# Reshaping a Helical Minibinder for the tRNA-Binding Domain of Methionine–tRNA Ligase

The target is the tRNA-binding domain of methionine–tRNA ligase from *Clostridium acetobutylicum*.

Target sequence: DVDKLDLRVVKVLECEPVKKSKKLLKLKVELGGEERQVLSGISQFYKPEDLIGKKVVLVANLKPAKLMGQLSQGMILAVATDDDSKLYTLDIPEDIPTGSIVR

Starting binder sequence: GPLSSPARAAKALELIAEGVPSKEELFKILDEVDDDEEFRELFKDLLENDGDNPITRSIMRLLLRTSKAGRKFAEAFLKRVAQQ

Predicted starting complex, target first:
């Protein structure tokens, strides 16, 4: 069991739909000098070009998952309205370095 | 009133984690939702992954809440369970 979530600022370097499941986005993110692959289910709300270059919040200390043959090493945080009409990532200003801790 | 979409998704996930109904019945229900083959293949893969993994659960929750096929699955699933 995870005693607490490790929430970190990451920058989206690359993003593309997973070929066999376009409901999933495959992201390459920068986390303080390292890169990780992360899968996210937000494709109906974000096109890849809308995410590339953004700084967002990653839950960085989760057991990896393999989904549709692709590895995910974390989870991008997002918020949504109760009626599911809107969903947004938690966006971080550009002057905050990747790897910064969210408290 | 009837459950909201987020509440349906949450309830469906809770029951799936409890093993109600069997995985065979889950797959039958999944095959009954509309003709979104991409949704069916993804959700089957997610169901076969470790259900306690937060990454998997987060994606399942979002799909059940926000996709047309996911909402249909959650509704059909809860109806089927309620008949038992």
């Amino acid at each position: 069991d995870v005693d607490k979530l490790d929430l970190r600022v990451v920058k989206v370097l690359e993003c593309e739909p997973v070929k066999k499941s376009k409901k999933l986005l495959k992201l390459k993110v920068e986390l303080g000098g390292e890169e990780r692959q992360v899968l996210s289910g937000i494709s109906q709300f974000y096109k890849p070009e809308d995410l590339i270059g953004k700084k967002v919040v990653l839950v960085a200390n989760l057991k990896p998952a393999k989904l549709m043959g692709q590895l995910s090493q974390g989870m991008i945080l997002a918020v949504a309205t109760d009626d599911d009409s809107k969903l947004y990532t938690l966006d971080i200003p550009e002057d905050i370095p990747t790897g910064s801790i969210v408290r | 009133g009837p459950l909201s979409s987020p509440a349906r998704a949450a309830k469906a996930l809770e029951l799936i984690a409890e093993g109600v109904p069997s995985k065979e019945e889950l797959f039958k229900i999944l095959d009954e939702v509309d003709d979104d083959e991409e949704f069916r293949e993804l959700f089957k893969d997610l169901l076969e992954n470790d259900g306690d993994n937060p990454i998997t659960r987060s994606i399942m929750r979002l799909l059940l809440r926000t996709s047309k096929a996911g909402r249909k699955f959650a509704e059909a699933f809860l109806k089927r369970v309620a008949q038992q």

Every structure and every binding outcome described here was computed from modelled complexes of the two proteins; none was measured.

## Trial 1: L46→Q + N49→T + D50→R

This variant edited the end of the binder's helix 3 and the loop after it, and it ranked worse than the starting design, which remained the best design so far. L46 had lain against target L67, and Q46 still did. N49's side chain hydrogen-bonded to the backbone of target K66, and T49 kept that bond. D50 had formed a salt bridge with target K63; R50 lost it, though it gained other contacts nearby. Placing a positive charge beside a lysine may have contributed, but the whole pose shifted and the three edits cannot be separated.

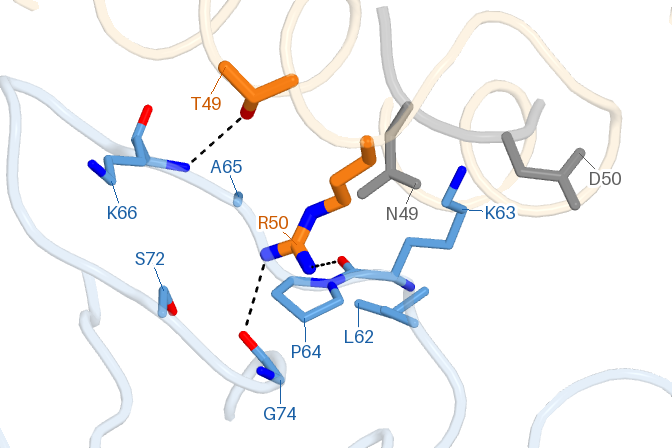
*D50→R and N49→T near target K63, A65 and K66, with the old side chains in gray, the new ones in orange and the target's residues in blue. The close-ups each come from a single predicted structure, whose polar contacts are dashed; only those that persist from model to model count as bonds in the text.*

## Trial 2: P6→A

At the start of helix 1, this single edit was predicted to leave binding about unchanged, so the starting design was kept. P6 had rested against target D82, and the smaller A6 lost that contact. The proline's contact probably contributed little to the predicted affinity.

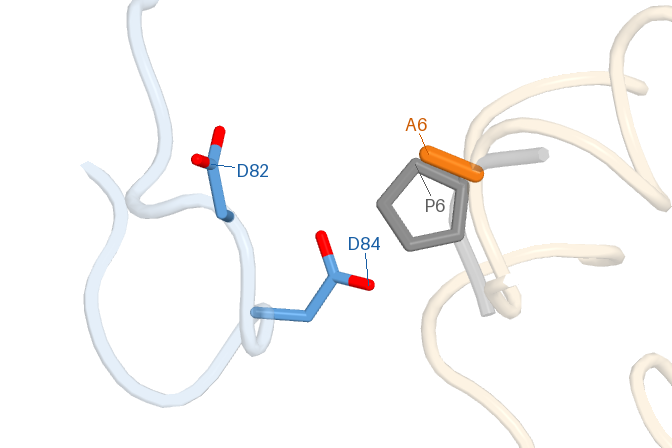
*P6→A, with target D82 and D84.*

## Trial 3: A10→E

Farther along helix 1, this edit was predicted to improve binding, and the variant became the best design so far. Neither A10 nor E10 had a lasting contact with the target. Elsewhere, binder E38 and R65 each gained a hydrogen bond to the target's backbone, at K23 and D82, while binder L62 lost its contact with target I42. These small changes do not clearly explain the gain.

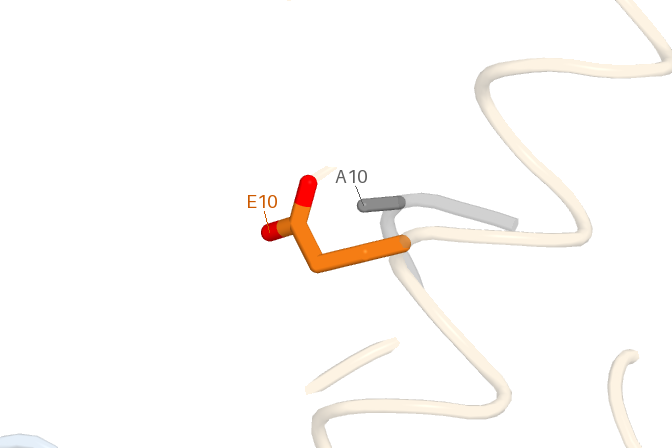
*A10→E, at a position with no target residue close enough to be drawn.*

## Trial 4: E38→H + E41→D + R65→A

Two edits in helix 3 and one in helix 4 were together predicted to impair binding severely, and the variant was dropped. E38 had sat against target S21 and K22, hydrogen-bonding to the backbone of K22 and K23; H38 kept only a glancing contact with K20. E41 and D41 both touched target M68 only lightly. R65 had formed a salt bridge with target D84 and a hydrogen bond to the backbone of D82, and A65 lost both. The loss of charged partners on two sides of the interface is a likely reason, though neither loss was tested alone.

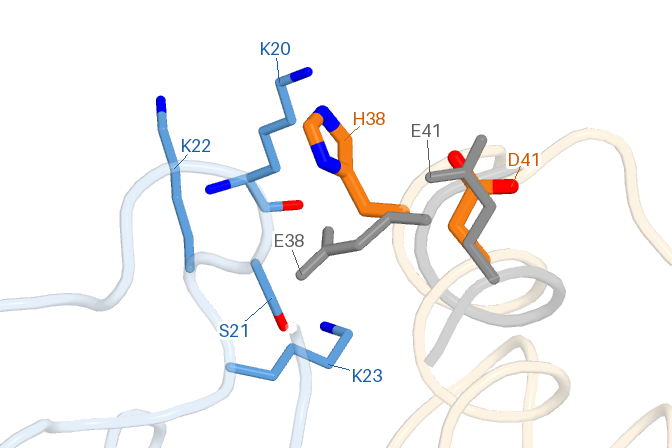
*E38→H and E41→D beside target K20, S21, K22 and K23.*

## Trial 5: L62→M + F77→V

This pair, in helices 4 and 5, ranked better and was carried forward as the best design so far. L62 had lain against target G41; M62 kept that contact and added one with target L87. Position 77 had no lasting target contact before or after. Methionine's long, nonpolar side chain suits a neighbour like L87, which may have helped, but the gain belongs to the pair.

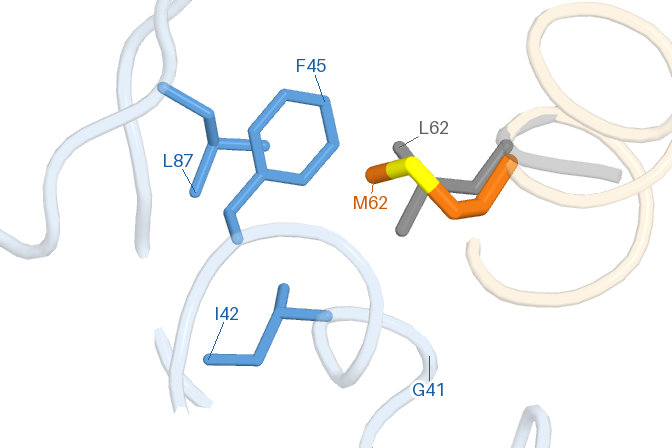
*L62→M, with target G41, I42, F45 and L87.*

## Trial 6: E38→L + D45→E + N49→Q

These edits along helix 3 and into the next loop were predicted to weaken binding greatly, and the variant was not kept. L38 lost E38's hydrogen bond to the backbone of target K22 and most of its contact with K20 and S21. E45 kept D45's hydrogen bond to the backbone of target M68 but lay against L67 instead of M68. Q49 preserved N49's hydrogen bond to the backbone of K66. The clearest loss was therefore at position 38, where a nonpolar side chain had replaced an acid among lysines, but the trial does not isolate it.

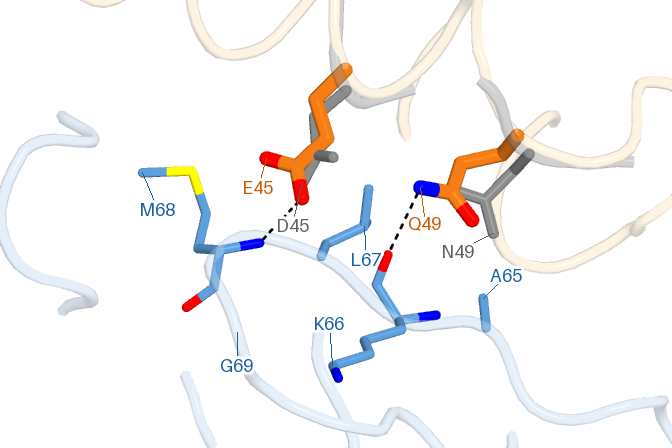
*D45→E and N49→Q near target K66, L67 and M68.*

## Trial 7: V33→I + E38→D + T56→I

With edits in a loop, helix 3 and helix 4, this variant was predicted to bind more tightly and became the best design so far. Position 33 had no lasting target contact in either form. D38 kept the hydrogen bond to the backbone of target K22 and added one to S21, along with contact with K23. T56 had only brushed target A65, whereas I56 settled firmly against it. Keeping the acid at 38 and adding nonpolar surface at 56 both fit the result, but the three edits share the credit.

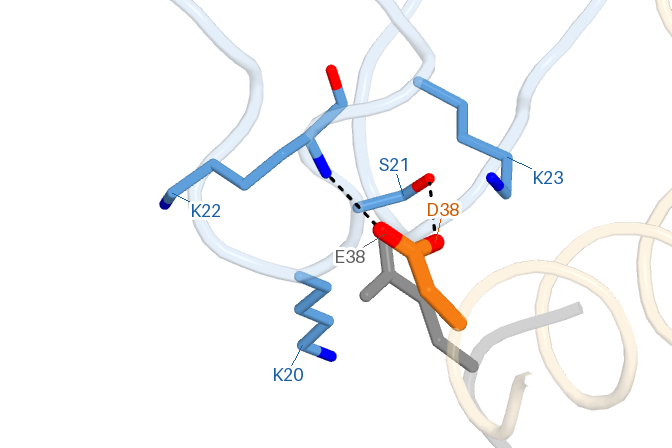
*E38→D among target K20, S21, K22 and K23.*

## Trial 8: F39→L + E41→F + N49→Q

This variant, changed at two sites in helix 3 and one in the following loop, ranked far worse and was set aside. L39 kept F39's contact with target K23, and F41 gained contact with K20 and M68. Q49, however, lost N49's hydrogen bond to the backbone of target K66. That lost bond may have mattered, although the same edit had kept it in Trial 6, also within a much weaker variant.

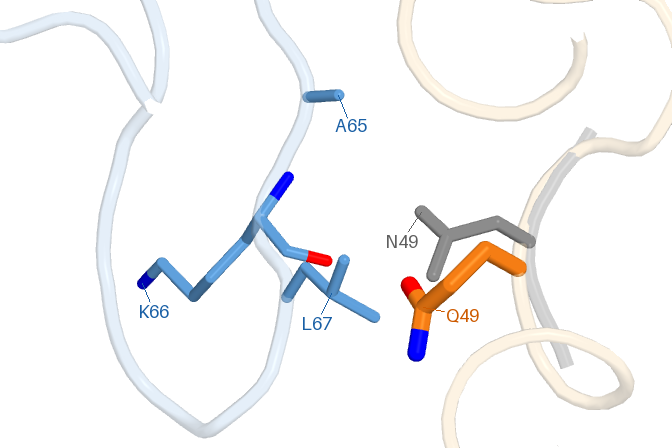
*N49→Q, with target A65, K66 and L67.*

## Trial 9: S5→P

Near the start of the binder, this edit made no real difference to predicted binding, and the best design so far was unchanged. S5 no longer had a lasting target contact in that design, and P5 made none either. With nothing gained or lost at the interface, a neutral result is unsurprising.

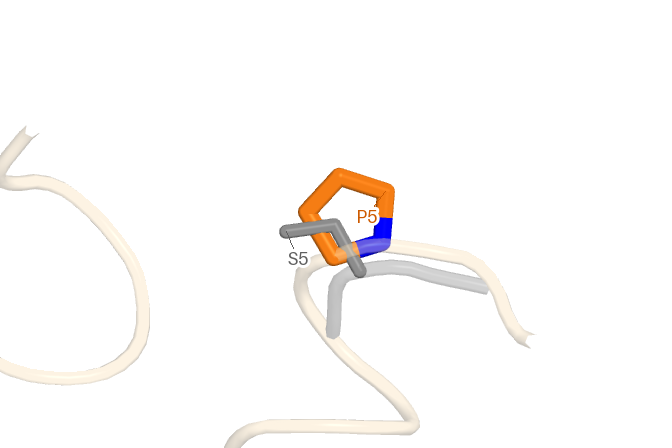
*S5→P, where no target residue is close enough to be drawn.*

## Trial 10: I55→T

This lone edit in helix 4 was predicted to destabilize the complex, and I55 was retained. I55 had nestled among target L62, P64, A65, S72 and G74. T55 gave up those contacts for a single hydrogen bond to the backbone of G74. The smaller, more polar side chain probably could not replace the lost nonpolar contact.

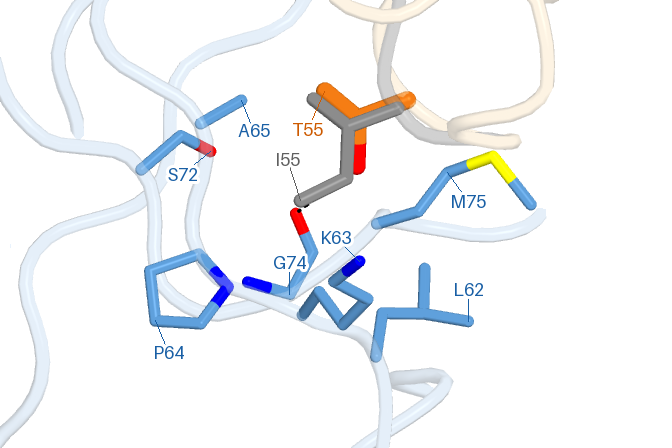
*I55→T, with target L62, P64, A65, S72 and G74.*

## Trial 11: P6→Y + N53→L + S67→K

Spread over helix 1 and two loops, these edits together were predicted to weaken binding greatly, and none was carried forward. Y6 made no more of the target's acidic stretch, D82 to D84, than P6 had. N53's side chain had hydrogen-bonded to the backbone of target K63 and P64; L53 only lay against K63. K67 gained a hydrogen bond to target Q44 but also sat against K23, a residue of like charge. I55 also lost several of its contacts. Losing N53's polar group may be part of the reason, but the edits cannot be told apart.

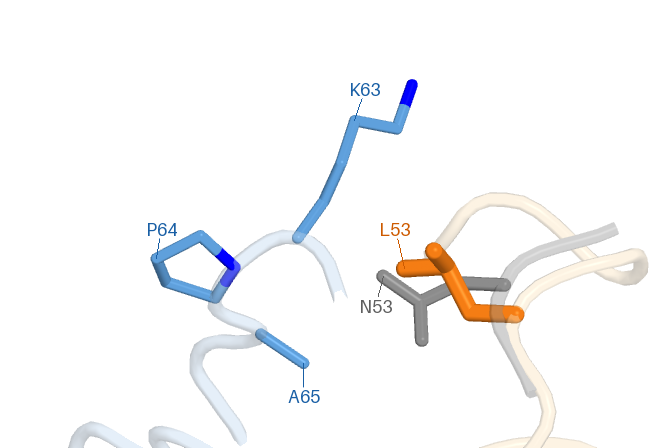
*N53→L, with target K63, P64 and A65.*

## Trial 12: D36→W + L42→I + D50→E

This variant, with edits in two loops and helix 3, ranked far worse and was rejected. In the best design so far, D36 formed a salt bridge with target K23, L42 lay against L24 and M68, and D50 only skimmed K63. The variant's modelled pose was too uncertain to compare contacts. Removing the charge that faced K23 is one plausible cause, but not one this trial can prove.

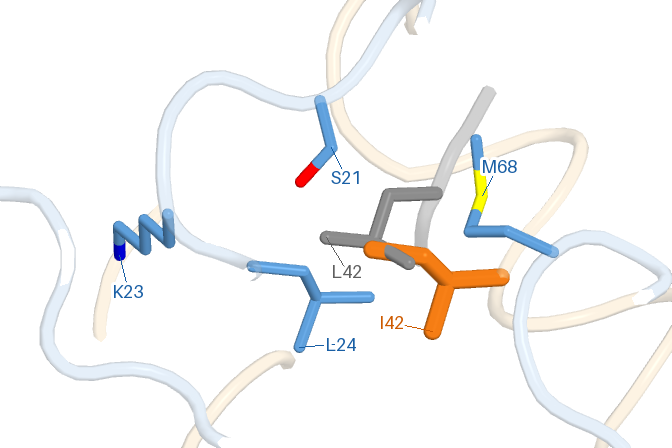
*L42→I near target K23, L24 and M68.*

## Trial 13: D36→Y + N49→D + R65→L

Two loop edits and one in helix 4 were together predicted to impair binding severely, leaving the best design so far in place. Y36 lost the salt bridge with target K23, and D49 lost the hydrogen bond to the backbone of K66. L65 still lay against target D84 but could neither pair with its charge nor keep the hydrogen bond to the backbone of D82. The shared theme is lost polar and charged pairing, with no way to rank the three losses.

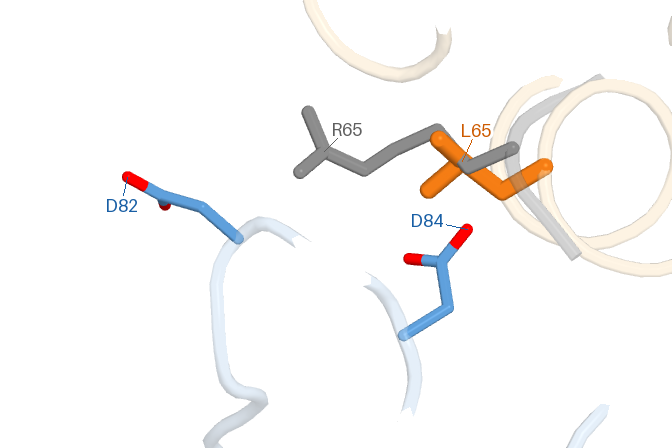
*R65→L, with target D82 and D84.*

## Trial 14: N53→Y

In the loop before helix 4, this single edit ranked worse, so N53 stayed. Y53 lay against target K63 and A65 but lost the hydrogen bonds to the backbone of K63 and P64. N49's bond to the backbone of K66 disappeared too. The added aromatic surface apparently did not make up for the lost hydrogen bonds.

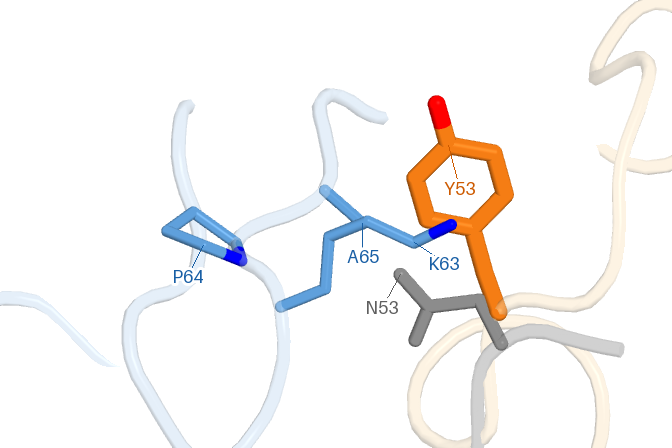
*N53→Y beside target K63, P64 and A65.*

## Trial 15: D50→N + I55→G + R65→N

With one loop edit and two in helix 4, this variant was predicted to bind far more weakly and was discarded. N50 lost D50's slight contact with target K63. G55, having no side chain, kept only traces of I55's broad nonpolar contact. N65 held the hydrogen bond to the backbone of target D82 and gained one to D84, but not the salt bridge. The emptied space at 55 is a likely contributor, in keeping with the loss seen for T55 alone.

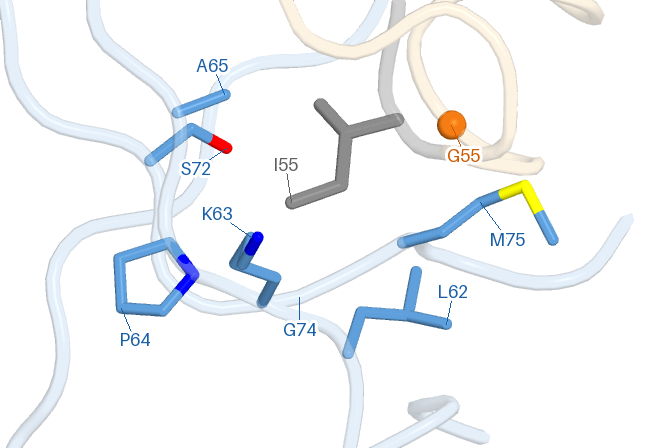
*I55→G, with target L62, P64, A65, S72 and G74.*

## Trial 16: D45→Y

This single edit in helix 3 was predicted to impair binding severely, and D45 was kept. D45 had lain against target L67 and M68, its side chain hydrogen-bonded to the backbone of M68. The variant's pose was too uncertain to show what Y45 did instead. Tyrosine is much bulkier and lacks aspartate's charge, so it may simply not fit there.

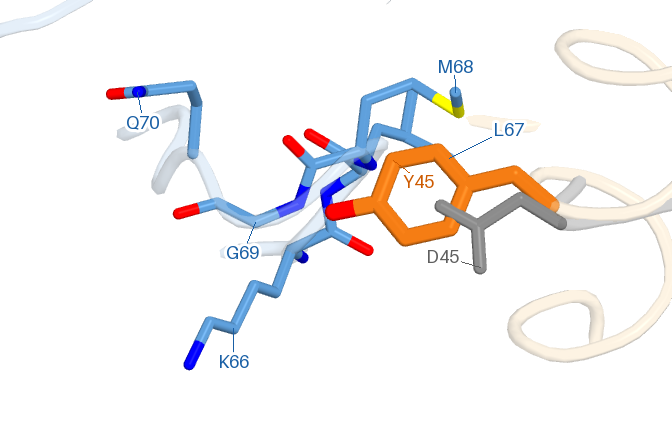
*D45→Y, laid onto the earlier design's pose, near target L67 and M68.*

## Trial 17: N49→M + R65→Q

This pair, in a loop and in helix 4, ranked far worse, and the best design so far stood. M49 only grazed target K66 and L67, without N49's hydrogen bond to the backbone of K66. Q65 lost both the salt bridge with target D84 and the hydrogen bond to the backbone of D82. The pose shifted and D45 lost contacts as well. Two uncharged side chains were poor stand-ins for these polar anchors, though their shares are unknown.

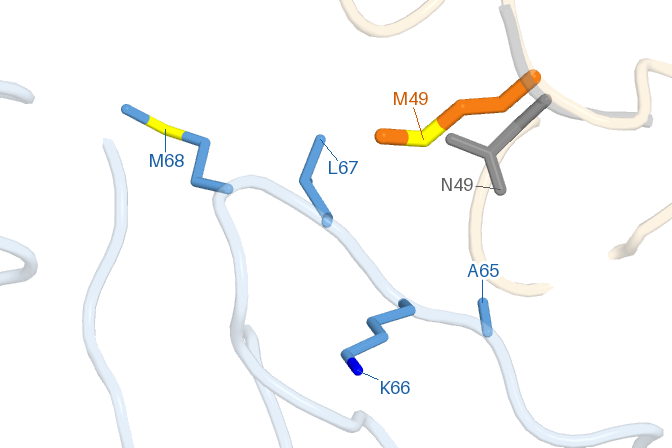
*N49→M, with target K66, L67 and M68.*

## The best design overall

The variant from Trial 7 was the best overall. It carries A10→E, L62→M, F77→V, V33→I, E38→D and T56→I, and is predicted to bind far more tightly than the starting design.

Final binder sequence: GPLSSPARAEKALELIAEGVPSKEELFKILDEIDDDEDFRELFKDLLENDGDNPIIRSIMRMLLRTSKAGRKFAEAVLKRVAQQ

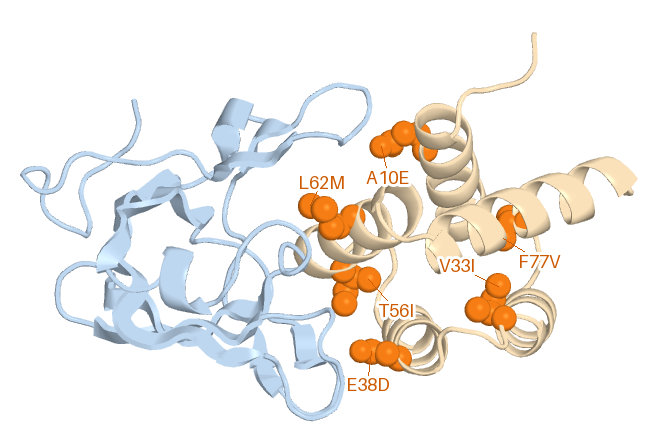
*The whole final complex, with the target in pale blue, the binder in pale orange and the side chains that differ from the start as orange spheres.*

## What this target wants from a binder

The predictions favor acids facing the target's lysine-rich loop, K20 to K23. Binder position 38 did well as glutamate or aspartate, while histidine and leucine appeared only in much weaker variants. D36, paired with K23, likewise looks worth keeping, though its replacements were always tested in company.

At the other edge, target D84 calls for a positive charge. Every variant that replaced R65 ranked far worse, even when asparagine kept hydrogen bonds there, but other edits were always present.

Between these edges, the target offers a nonpolar patch around L62, A65 and L67. I55 suits it: threonine alone weakened predicted binding, and glycine appeared in a much weaker variant. I56 and M62 add nonpolar contact, each within a group that improved.

The target's exposed backbone needs compact polar partners. The single edits make the best case for D45 at M68 and for N53 at K63 and P64, where tyrosine was unfavorable each time. N49, at K66, is probably similar, but it was never tested alone, and glutamine once kept its bond in a variant that still failed to improve.

The predictions therefore advise against trading these polar anchors for bulk, removing the charges that face opposite charges, or shrinking I55. Positions 5 and 6 tolerated small edits, and A10→E helped without touching the target, a reminder that contacts do not explain everything.